# A nanobody against a Parcubacteria plasmid stabilization protein

The target is a plasmid stabilization system protein from the unclassified Parcubacteria group.

Target sequence, possibly a single domain: MAKWTIILSPLAIGHFNDLQPKQRQIIAHAIDRMHDNPFIGDVKALQGKEWKGRYRKRVGRFRIIFIPYQKILHIKISAIVMRSEQTYW

Starting nanobody, numbered sequentially along the chain: EVQLLESGGGLVQPGGSLRLSCAASGRKIRDYNMAWFRQAPGKERELVSEITIIGRITYADSVKGRFTISRDNSKNTLYLQMNSLKPEDTAVYYCNARQLLLGGAVHYWGQGTLVTVSS

Co-folded model of the target and the binder:
């Protein structure tokens, strides 16, 4: 059974490590489930030319921004950002 | 590049316990998927346990319930607590840091530490 390989960008690693312990556990759980299917949950494709091919997954107050590479079954997480900051890149 | 130095190996009787340490330098272990591998004489190297960047932990079936992987990011050190040791656990144990890339991975290895389980 095929599973997705999850890669965090250097920026996303920093974001993850800066999370408070409780939020880090919640985000880690959400990322872990992406191994089976990254599109489960509150997932939408980002709009606009600069965001083409990028998705966001809402998890509580945060958004996980990611890029699926279907041919190799890889997911690159590019950022983990708080929703109130309205960072969509 | 990250450099890894294992310690804590030795001779122990069946049923005994050991704690392995892997001190890292040059880079922070929080940036890698960290793992323990082992290689018994005449056998292929096998994964024992892994802890990923996000903290997901896996164990080989042969060690589940007996071994515990952990890390201390502030000390830049990976641990393996080995309980209820059996003669079949005899091997050189290696610390591994893995950086995943699109379509591949880079591995960094320690020198290994010998664990011998024998009466």
């Amino acid at each position: 059974m095929a599973k997705w390989t999850i890669i965090l960008s250097p920026l996303a690693i920093g974001h993850f490590n800066d999370l408070q312990p409780k939020q880090r556990q919640i985000i880690a759980h959400a990322i872990d489930r992406m191994h089976d299917n990254p599109f489960i949950g509150d997932v939408k494709a980002l709009q606009g030319k600069e965001w083409k091919g990028r998705y966001r997954k809402r998890v509580g107050r945060f958004r996980i921004i990611f890029i699926p590479y279907q041919k190799i079954l890889h997911i690159k997480i590019s950022a983990i950002v708080m929703r109130s900051e309205q960072t969509y890149w | 590049e990250v450099q890894l130095l294992e310690s804590g190996g030795g001779l122990v009787q069946p049923g005994g316990s050991l704690r392995l340490s892997c001190a890292a330098s040059g880079r922070k272990i929080r940036d890698y998927n960290m793992a323990w591998f082992r290689q018994a004489p005449g056998k292929e190297r096998e994964l024992v346990s892994e802890i990923t960047i996000i903290g997901r932990i896996t164990y080989a079936d042969s060690v589940k319930g007996r071994f515990t992987i952990s890390r201390d990011n502030s000390k830049n050190t990976l641990y393996l607590q080995m309980n209820s040791l059996k003669p079949e656990d005899t091997a050189v144990y290696y610390c591994n840091a893995r950086q995943l890339l699109l379509g591949g991975a880079v591995h960094y290895w320690g020198q290994g530490t010998l664990v011998t389980v024998s009466s």

All structures and binding effects described here are computed predictions, not measurements.

## CDR2 and CDR3 at the target surface

In the I53Y+R56Q variant, the predicted interaction with the target is greatly weakened. In the starting binder, our first baseline, CDR2 rests Ile53 against target Ile13 and forms a salt bridge from Arg56 to target Asp32. The variant has no reliable bound arrangement. Tyrosine may be too bulky, and neutral glutamine cannot form a salt bridge, but the two effects cannot be separated.

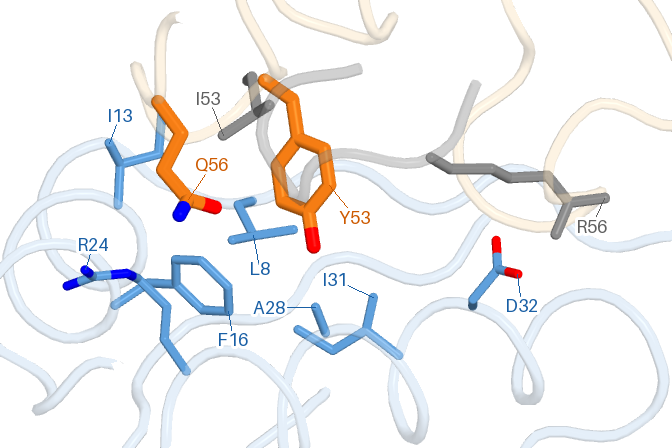
I53Y+R56Q near target Ile13 and Asp32, with old side chains in gray, new ones in orange and target residues in blue. Here and below, any dashes link polar atoms that lie close in one sampled model; some don't hold up in repeat predictions, and the text doesn't count them.

The outcome of I54V+G103L is a predicted destabilization of the complex. Binder Ile54 lies against target Leu8, Phe16, Ile31 and Asp32, a mostly hydrophobic patch. The shorter valine gives up Asp32 and picks up Ala28. In CDR3, Leu103 loses the backbone hydrogen bond that glycine makes to target His74. Either loss could matter, and new contacts from binder Asp31 and Arg56 do not appear to compensate.

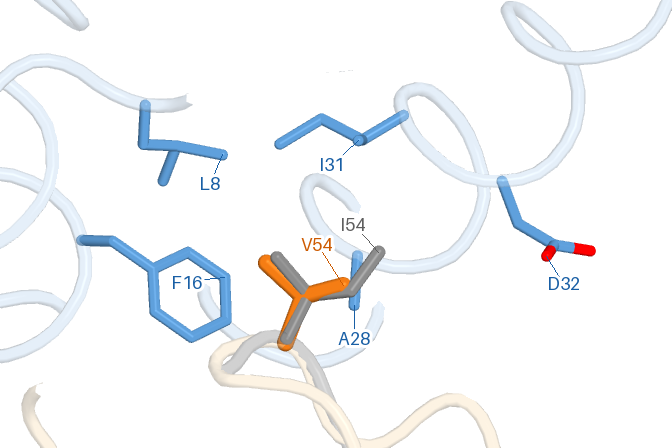
I54V beside target Leu8, Phe16, Ala28, Ile31 and Asp32.

The I53V+L102E variant probably binds much less strongly. Binder Leu102 sits against target Ile7, Tyr69, Ile72 and His74, and glutamate would bring a charge to this largely nonpolar surface. Valine also shortens the side chain facing target Ile13. The variant cannot be placed on the target with confidence, so these explanations are inferred from the baseline.

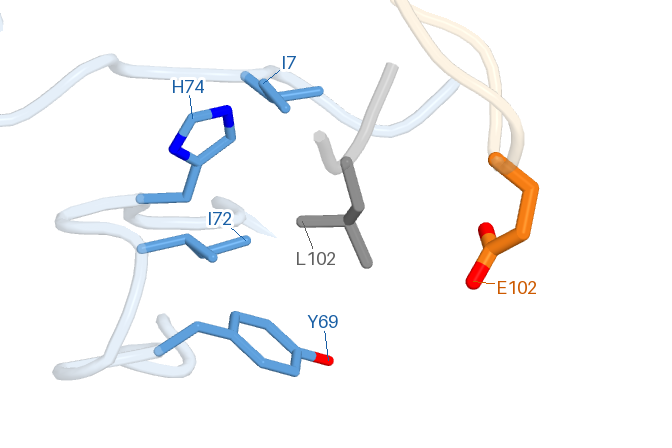
L102E, overlaid on the baseline pose, with target Ile7, Tyr69, Ile72 and His74.

## CDR1 and target Asn17

Next comes R30N+L100D, and the resulting binder is predicted to be tighter than the baseline. In CDR1, Arg30 only grazes target Ile13 and Asn17, whereas Asn30 settles against Asn17 and makes a backbone hydrogen bond to it. In CDR3, Asp100 keeps leucine's contact with target Ile7.

Elsewhere, binder Ile54 loses target Leu8, Leu102 loses Ile7, and Gly103 loses its hydrogen bond. The closer fit at Asn17 may outweigh these losses, although neither swap is tested alone. Both are carried into the new baseline.

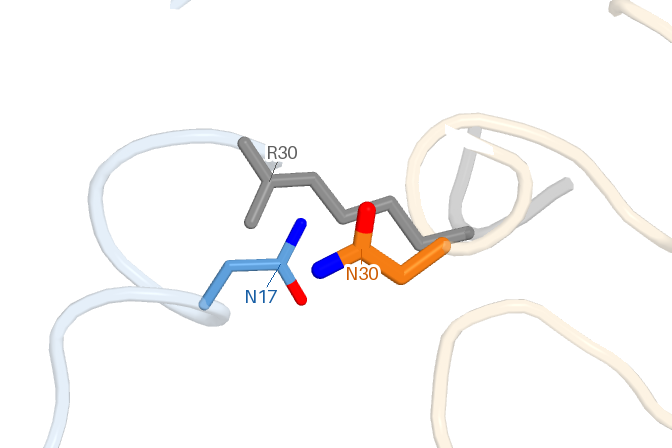
R30N next to target Asn17.

In the D31E+I53T variant, the modelled interaction is weakened. Binder Asp31 contacts target Ile13 and hydrogen-bonds to Asn17, while the longer glutamate drops that bond and only brushes Ile13. Thr53 still meets Ile13, but offers a hydroxyl and less hydrocarbon than isoleucine does. Both swaps may contribute, and the baseline holds even though the variant's Ile54 regains target Leu8.

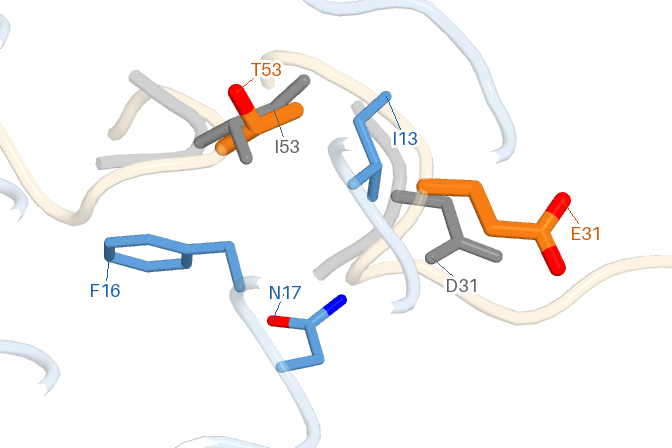
D31E+I53T with target Ile13, Phe16 and Asn17.

## Around target Phe16 and Asp32

The computed outcome of R56A+L101I is a less stable complex. Binder Arg56 forms its salt bridge with target Asp32 and a hydrogen bond with His35, though it also lies near the like-charged Lys3. Alanine makes no lasting contact. Position 101 in CDR3 stays marginal with either side chain, and Gly103 recovers its bond to target His74. Losing the arginine is therefore the likelier cause.

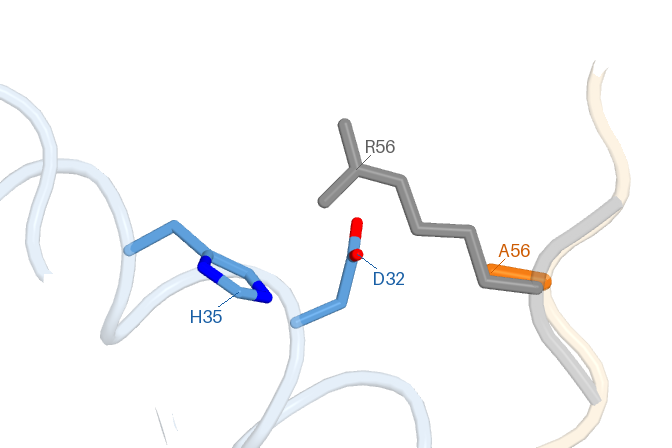
R56A opposite target Asp32 and His35.

The I53Q+G103W variant is expected to bind far less strongly, and it has no dependable docked structure. Glutamine puts a polar amide where binder Ile53 meets the nonpolar target Ile13. Tryptophan replaces a flexible glycine that just skims target Ile72, and could crowd or reshape CDR3. We cannot tell how the cost divides.

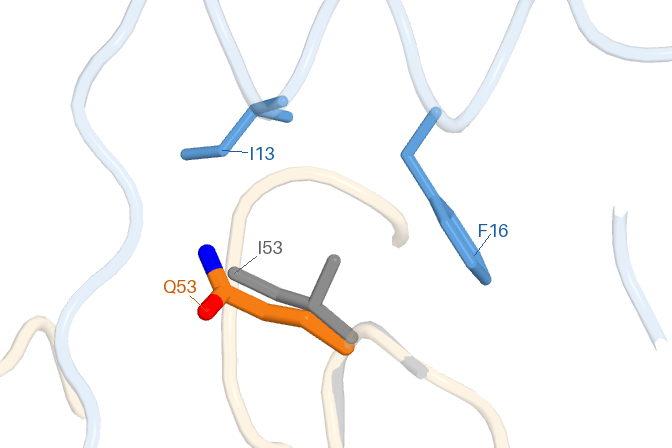
I53Q beside target Ile13 and Phe16.

Now consider I54W+L101E, which gives a tighter predicted binder than the baseline. Binder Ile54 covers target Phe16, Ala28, Ile31 and Asp32. Tryptophan keeps all of these and extends to the strand residues Ile6 and Leu8, so its broad ring spans both helices and strand. Glu101, like the leucine before it, hardly reaches target Ile7, while Leu102 regains contact there.

Fuller coverage of the hydrophobic patch is the most plausible source of the gain, though the swaps are not separated. Both join the baseline.

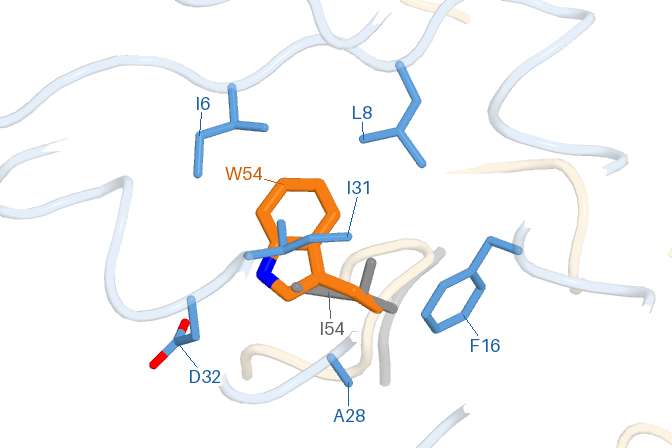
I54W among target Ile6, Leu8, Phe16, Ala28, Ile31 and Asp32.

In the R56K variant, the predicted interaction is sharply weakened. Binder Arg56 lies against target Asp32 and His35 and forms a salt bridge with the aspartate. Lysine keeps the charge but makes only a glancing contact with Asp32. Because this swap stands alone, it shows that positive charge is not enough in the prediction. Arginine's reach and flat guanidinium group probably both matter.

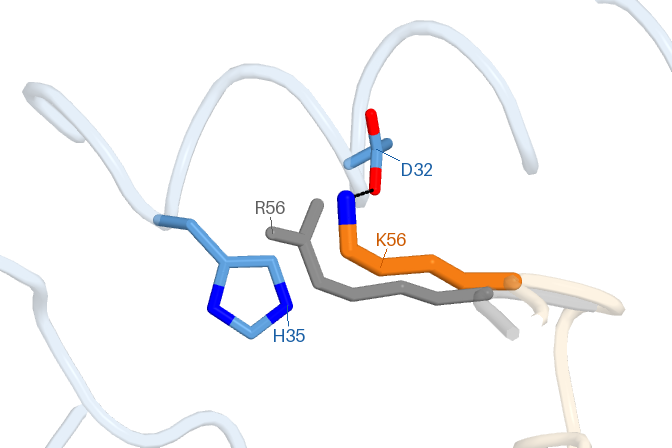
R56K facing target Asp32 and His35.

The outcome of N30D+R56Y is a large predicted destabilization, with no trustworthy pose. Tyrosine cannot replace the salt bridge from binder Arg56 to target Asp32. Aspartate keeps the shape of Asn30 but adds a charge beside target Asn17. Given the lysine result, losing arginine could explain the drop by itself, so we learn little about position 30.

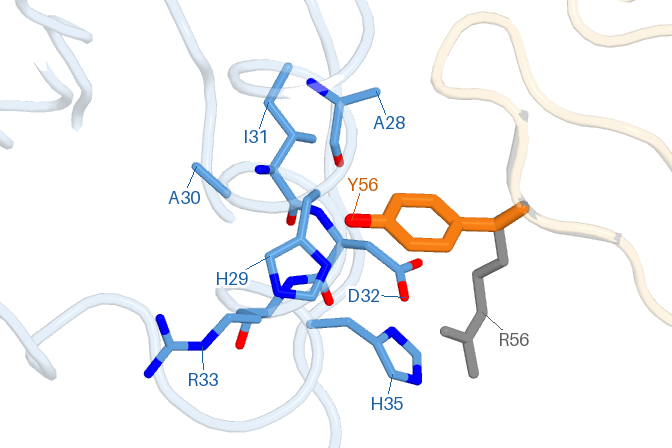
R56Y, overlaid on the baseline pose, near target Ala28, Ile31, Asp32 and His35.

## Target Ile13 and the strand surface

The I53V+D100K variant probably binds far less strongly. Valine trims the binder side chain facing target Ile13, and lysine reverses the charge beside target Ile7. No convincing complex emerges in which to inspect new contacts. The target is rich in lysine and arginine, so added positive charge may be unfavorable, but this pair cannot establish that.

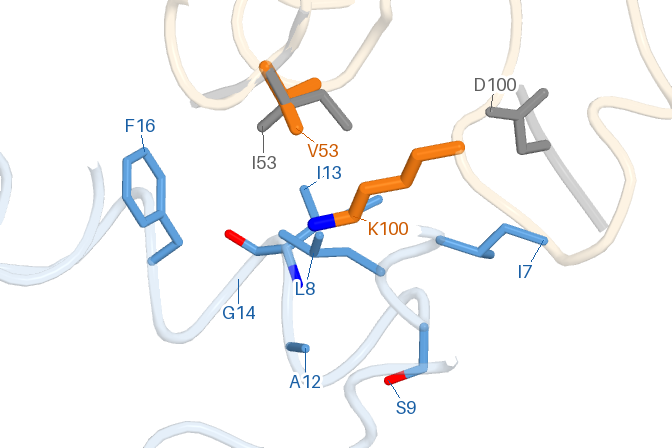
I53V+D100K, overlaid on the baseline pose, with target Ile7, Leu8, Ile13 and Phe16.

With N30S+L102Q, the resulting binder is predicted to be much looser than the baseline, and its placement is uncertain. Serine has less surface than binder Asn30 to lay against target Asn17. Glutamine puts a polar group where Leu102 meets target Ile7, Tyr69 and His74. As with glutamate earlier, polarity at 102 is a suspect, but each time a second swap is present.

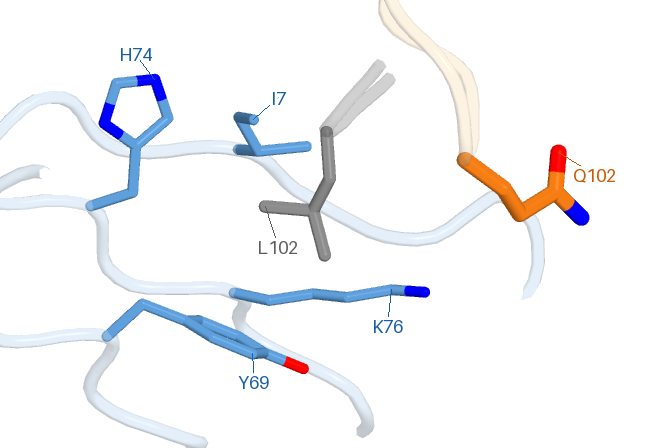
L102Q, overlaid on the baseline pose, with target Ile7, Tyr69, His74 and Lys76.

In the I53A variant, the computed interaction is greatly weakened. Alanine removes most of the binder side chain that rests on target Ile13, and the complex no longer has a well-defined arrangement. Ile53 has only that one steady partner, yet changing it alone has a large effect. A modest-looking hydrophobic contact may help position the whole loop.

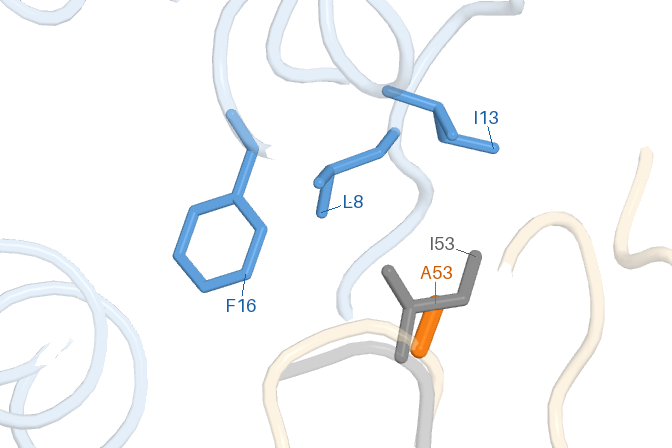
I53A near target Leu8, Ile13 and Phe16.

The outcome of I53V alone is a predicted destabilization, milder than with alanine. Valine still contacts target Ile13, although binder Leu102 slips away from target Ile7. The order of isoleucine, valine and alanine suggests that each loss of hydrocarbon costs something here. It also suggests that D100K, and perhaps L102E on its earlier baseline, adds a penalty of its own when paired with I53V.

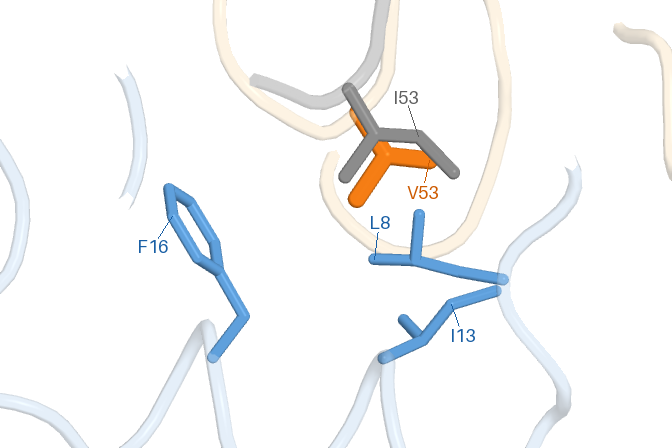
I53V near target Leu8, Ile13 and Phe16.

The R56L+L102W variant is expected to bind much less strongly, and no bound pose can be trusted. Leucine at binder position 56 cannot pair with the charge of target Asp32. Tryptophan at 102 stays hydrophobic but may be too large for the site at target Ile7, Tyr69 and His74. The missing arginine could be sufficient, so tryptophan's effect remains unresolved.

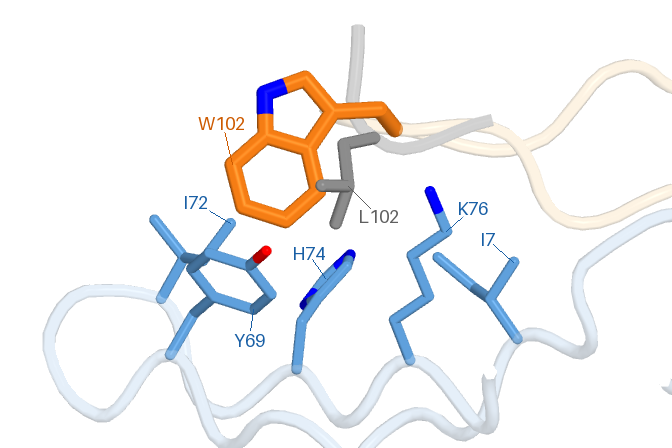
L102W with target Ile7, Tyr69, Ile72, His74 and Lys76.

## CDR1 and the neighboring loops

Here the swap is D31N, and the result is a tighter predicted binder than the baseline. Binder Asp31 contacts target Ile13 and hydrogen-bonds to Asn17, whereas asparagine only skims both. Binder Leu102 also loses target Ile7. The contacts do not explain the gain. Removing a charge beside nonpolar Ile13 might help, but that is conjecture. Asn31 enters the baseline.

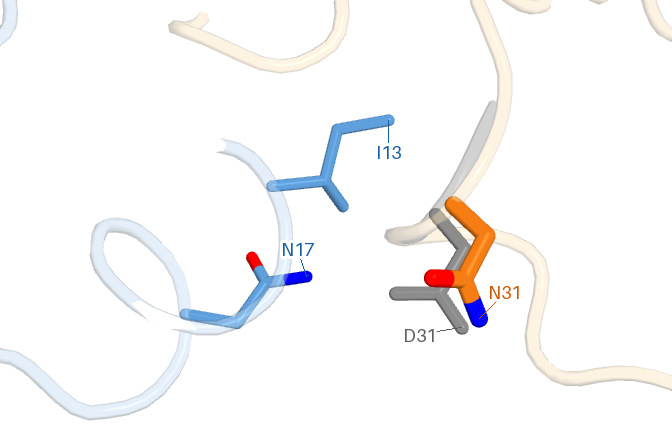
D31N beside target Ile13 and Asn17.

In the N33D+G103N variant, the modelled interaction is weakened. Neither binder position holds a steady target contact before or after, and Leu102 even regains target Ile7. Direct contacts again offer no explanation. A new charge in CDR1, or the loss of glycine's flexibility in CDR3, might alter loop shape. The baseline is kept.

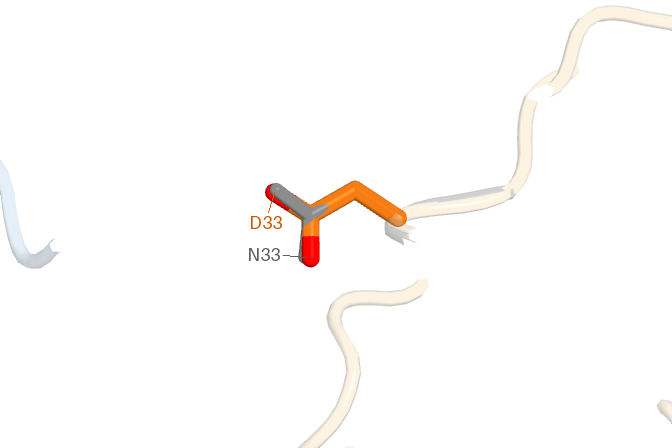
N33D, with no target residue close enough to be drawn.

The outcome of W54Y+L102F is a complex of about unchanged predicted stability. Binder Tyr54 keeps target Leu8, Phe16, Ala28 and Ile31, gives up Ile6 and Asp32, and gains contact and a hydrogen bond with His35. Phe102 retains target Tyr69 but loses His74. Both swaps may be tolerated, or their effects may cancel. With no clear gain, the baseline keeps Trp54 and Leu102.

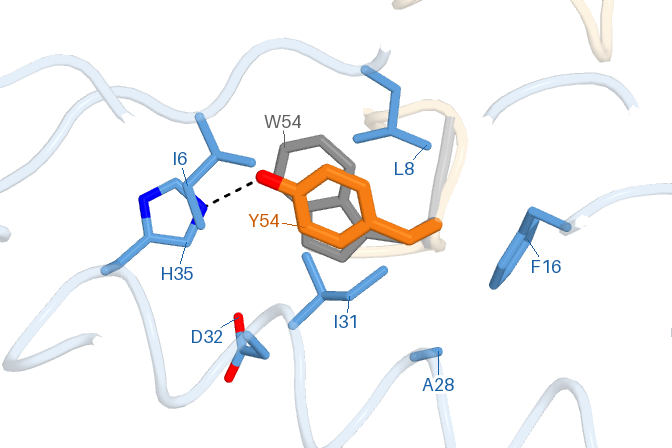
W54Y among target Ile6, Leu8, Phe16, Ala28, Ile31, Asp32 and His35.

## The whole interface

The best design overall carries R30N+D31N+I54W+L100D+L101E. It is predicted to bind far more strongly than the starting nanobody, with a confidently modelled interface.

Final sequence: EVQLLESGGGLVQPGGSLRLSCAASGRKINNYNMAWFRQAPGKERELVSEITIWGRITYADSVKGRFTISRDNSKNTLYLQMNSLKPEDTAVYYCNARQDELGGAVHYWGQGTLVTVSS

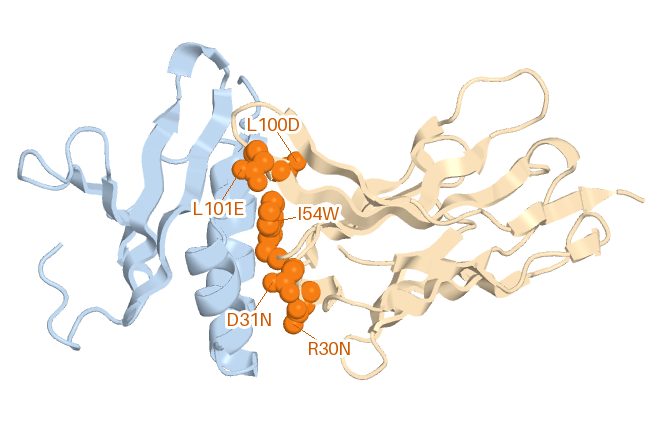
The final complex, with the target in pale blue, the binder in pale orange and side chains that differ from the start as orange spheres.

The predictions favor an interface centered on CDR2. Binder position 53 does best with isoleucine against target Ile13, and position 56 with arginine against Asp32 and His35. Position 54 appears to suit a large aromatic side chain over the patch around target Leu8, Phe16, Ala28 and Ile31. Tryptophan also reaches Ile6, and tyrosine is a possible alternative.

On the flanks, the predictions favor neutral asparagines at binder positions 30 and 31 near target Asn17, with only position 31 tested alone. In CDR3, they favor leucine or perhaps phenylalanine at 102 against target Tyr69, and they accommodate acidic residues at 100 and 101 near Ile7.

The clearest things to avoid in these predictions are shortening binder Ile53 and replacing Arg56, even with lysine. Paired swaps give weaker warnings against polar residues at 53 or 102, a smaller side chain at 54, lysine at 100, and replacing Gly103.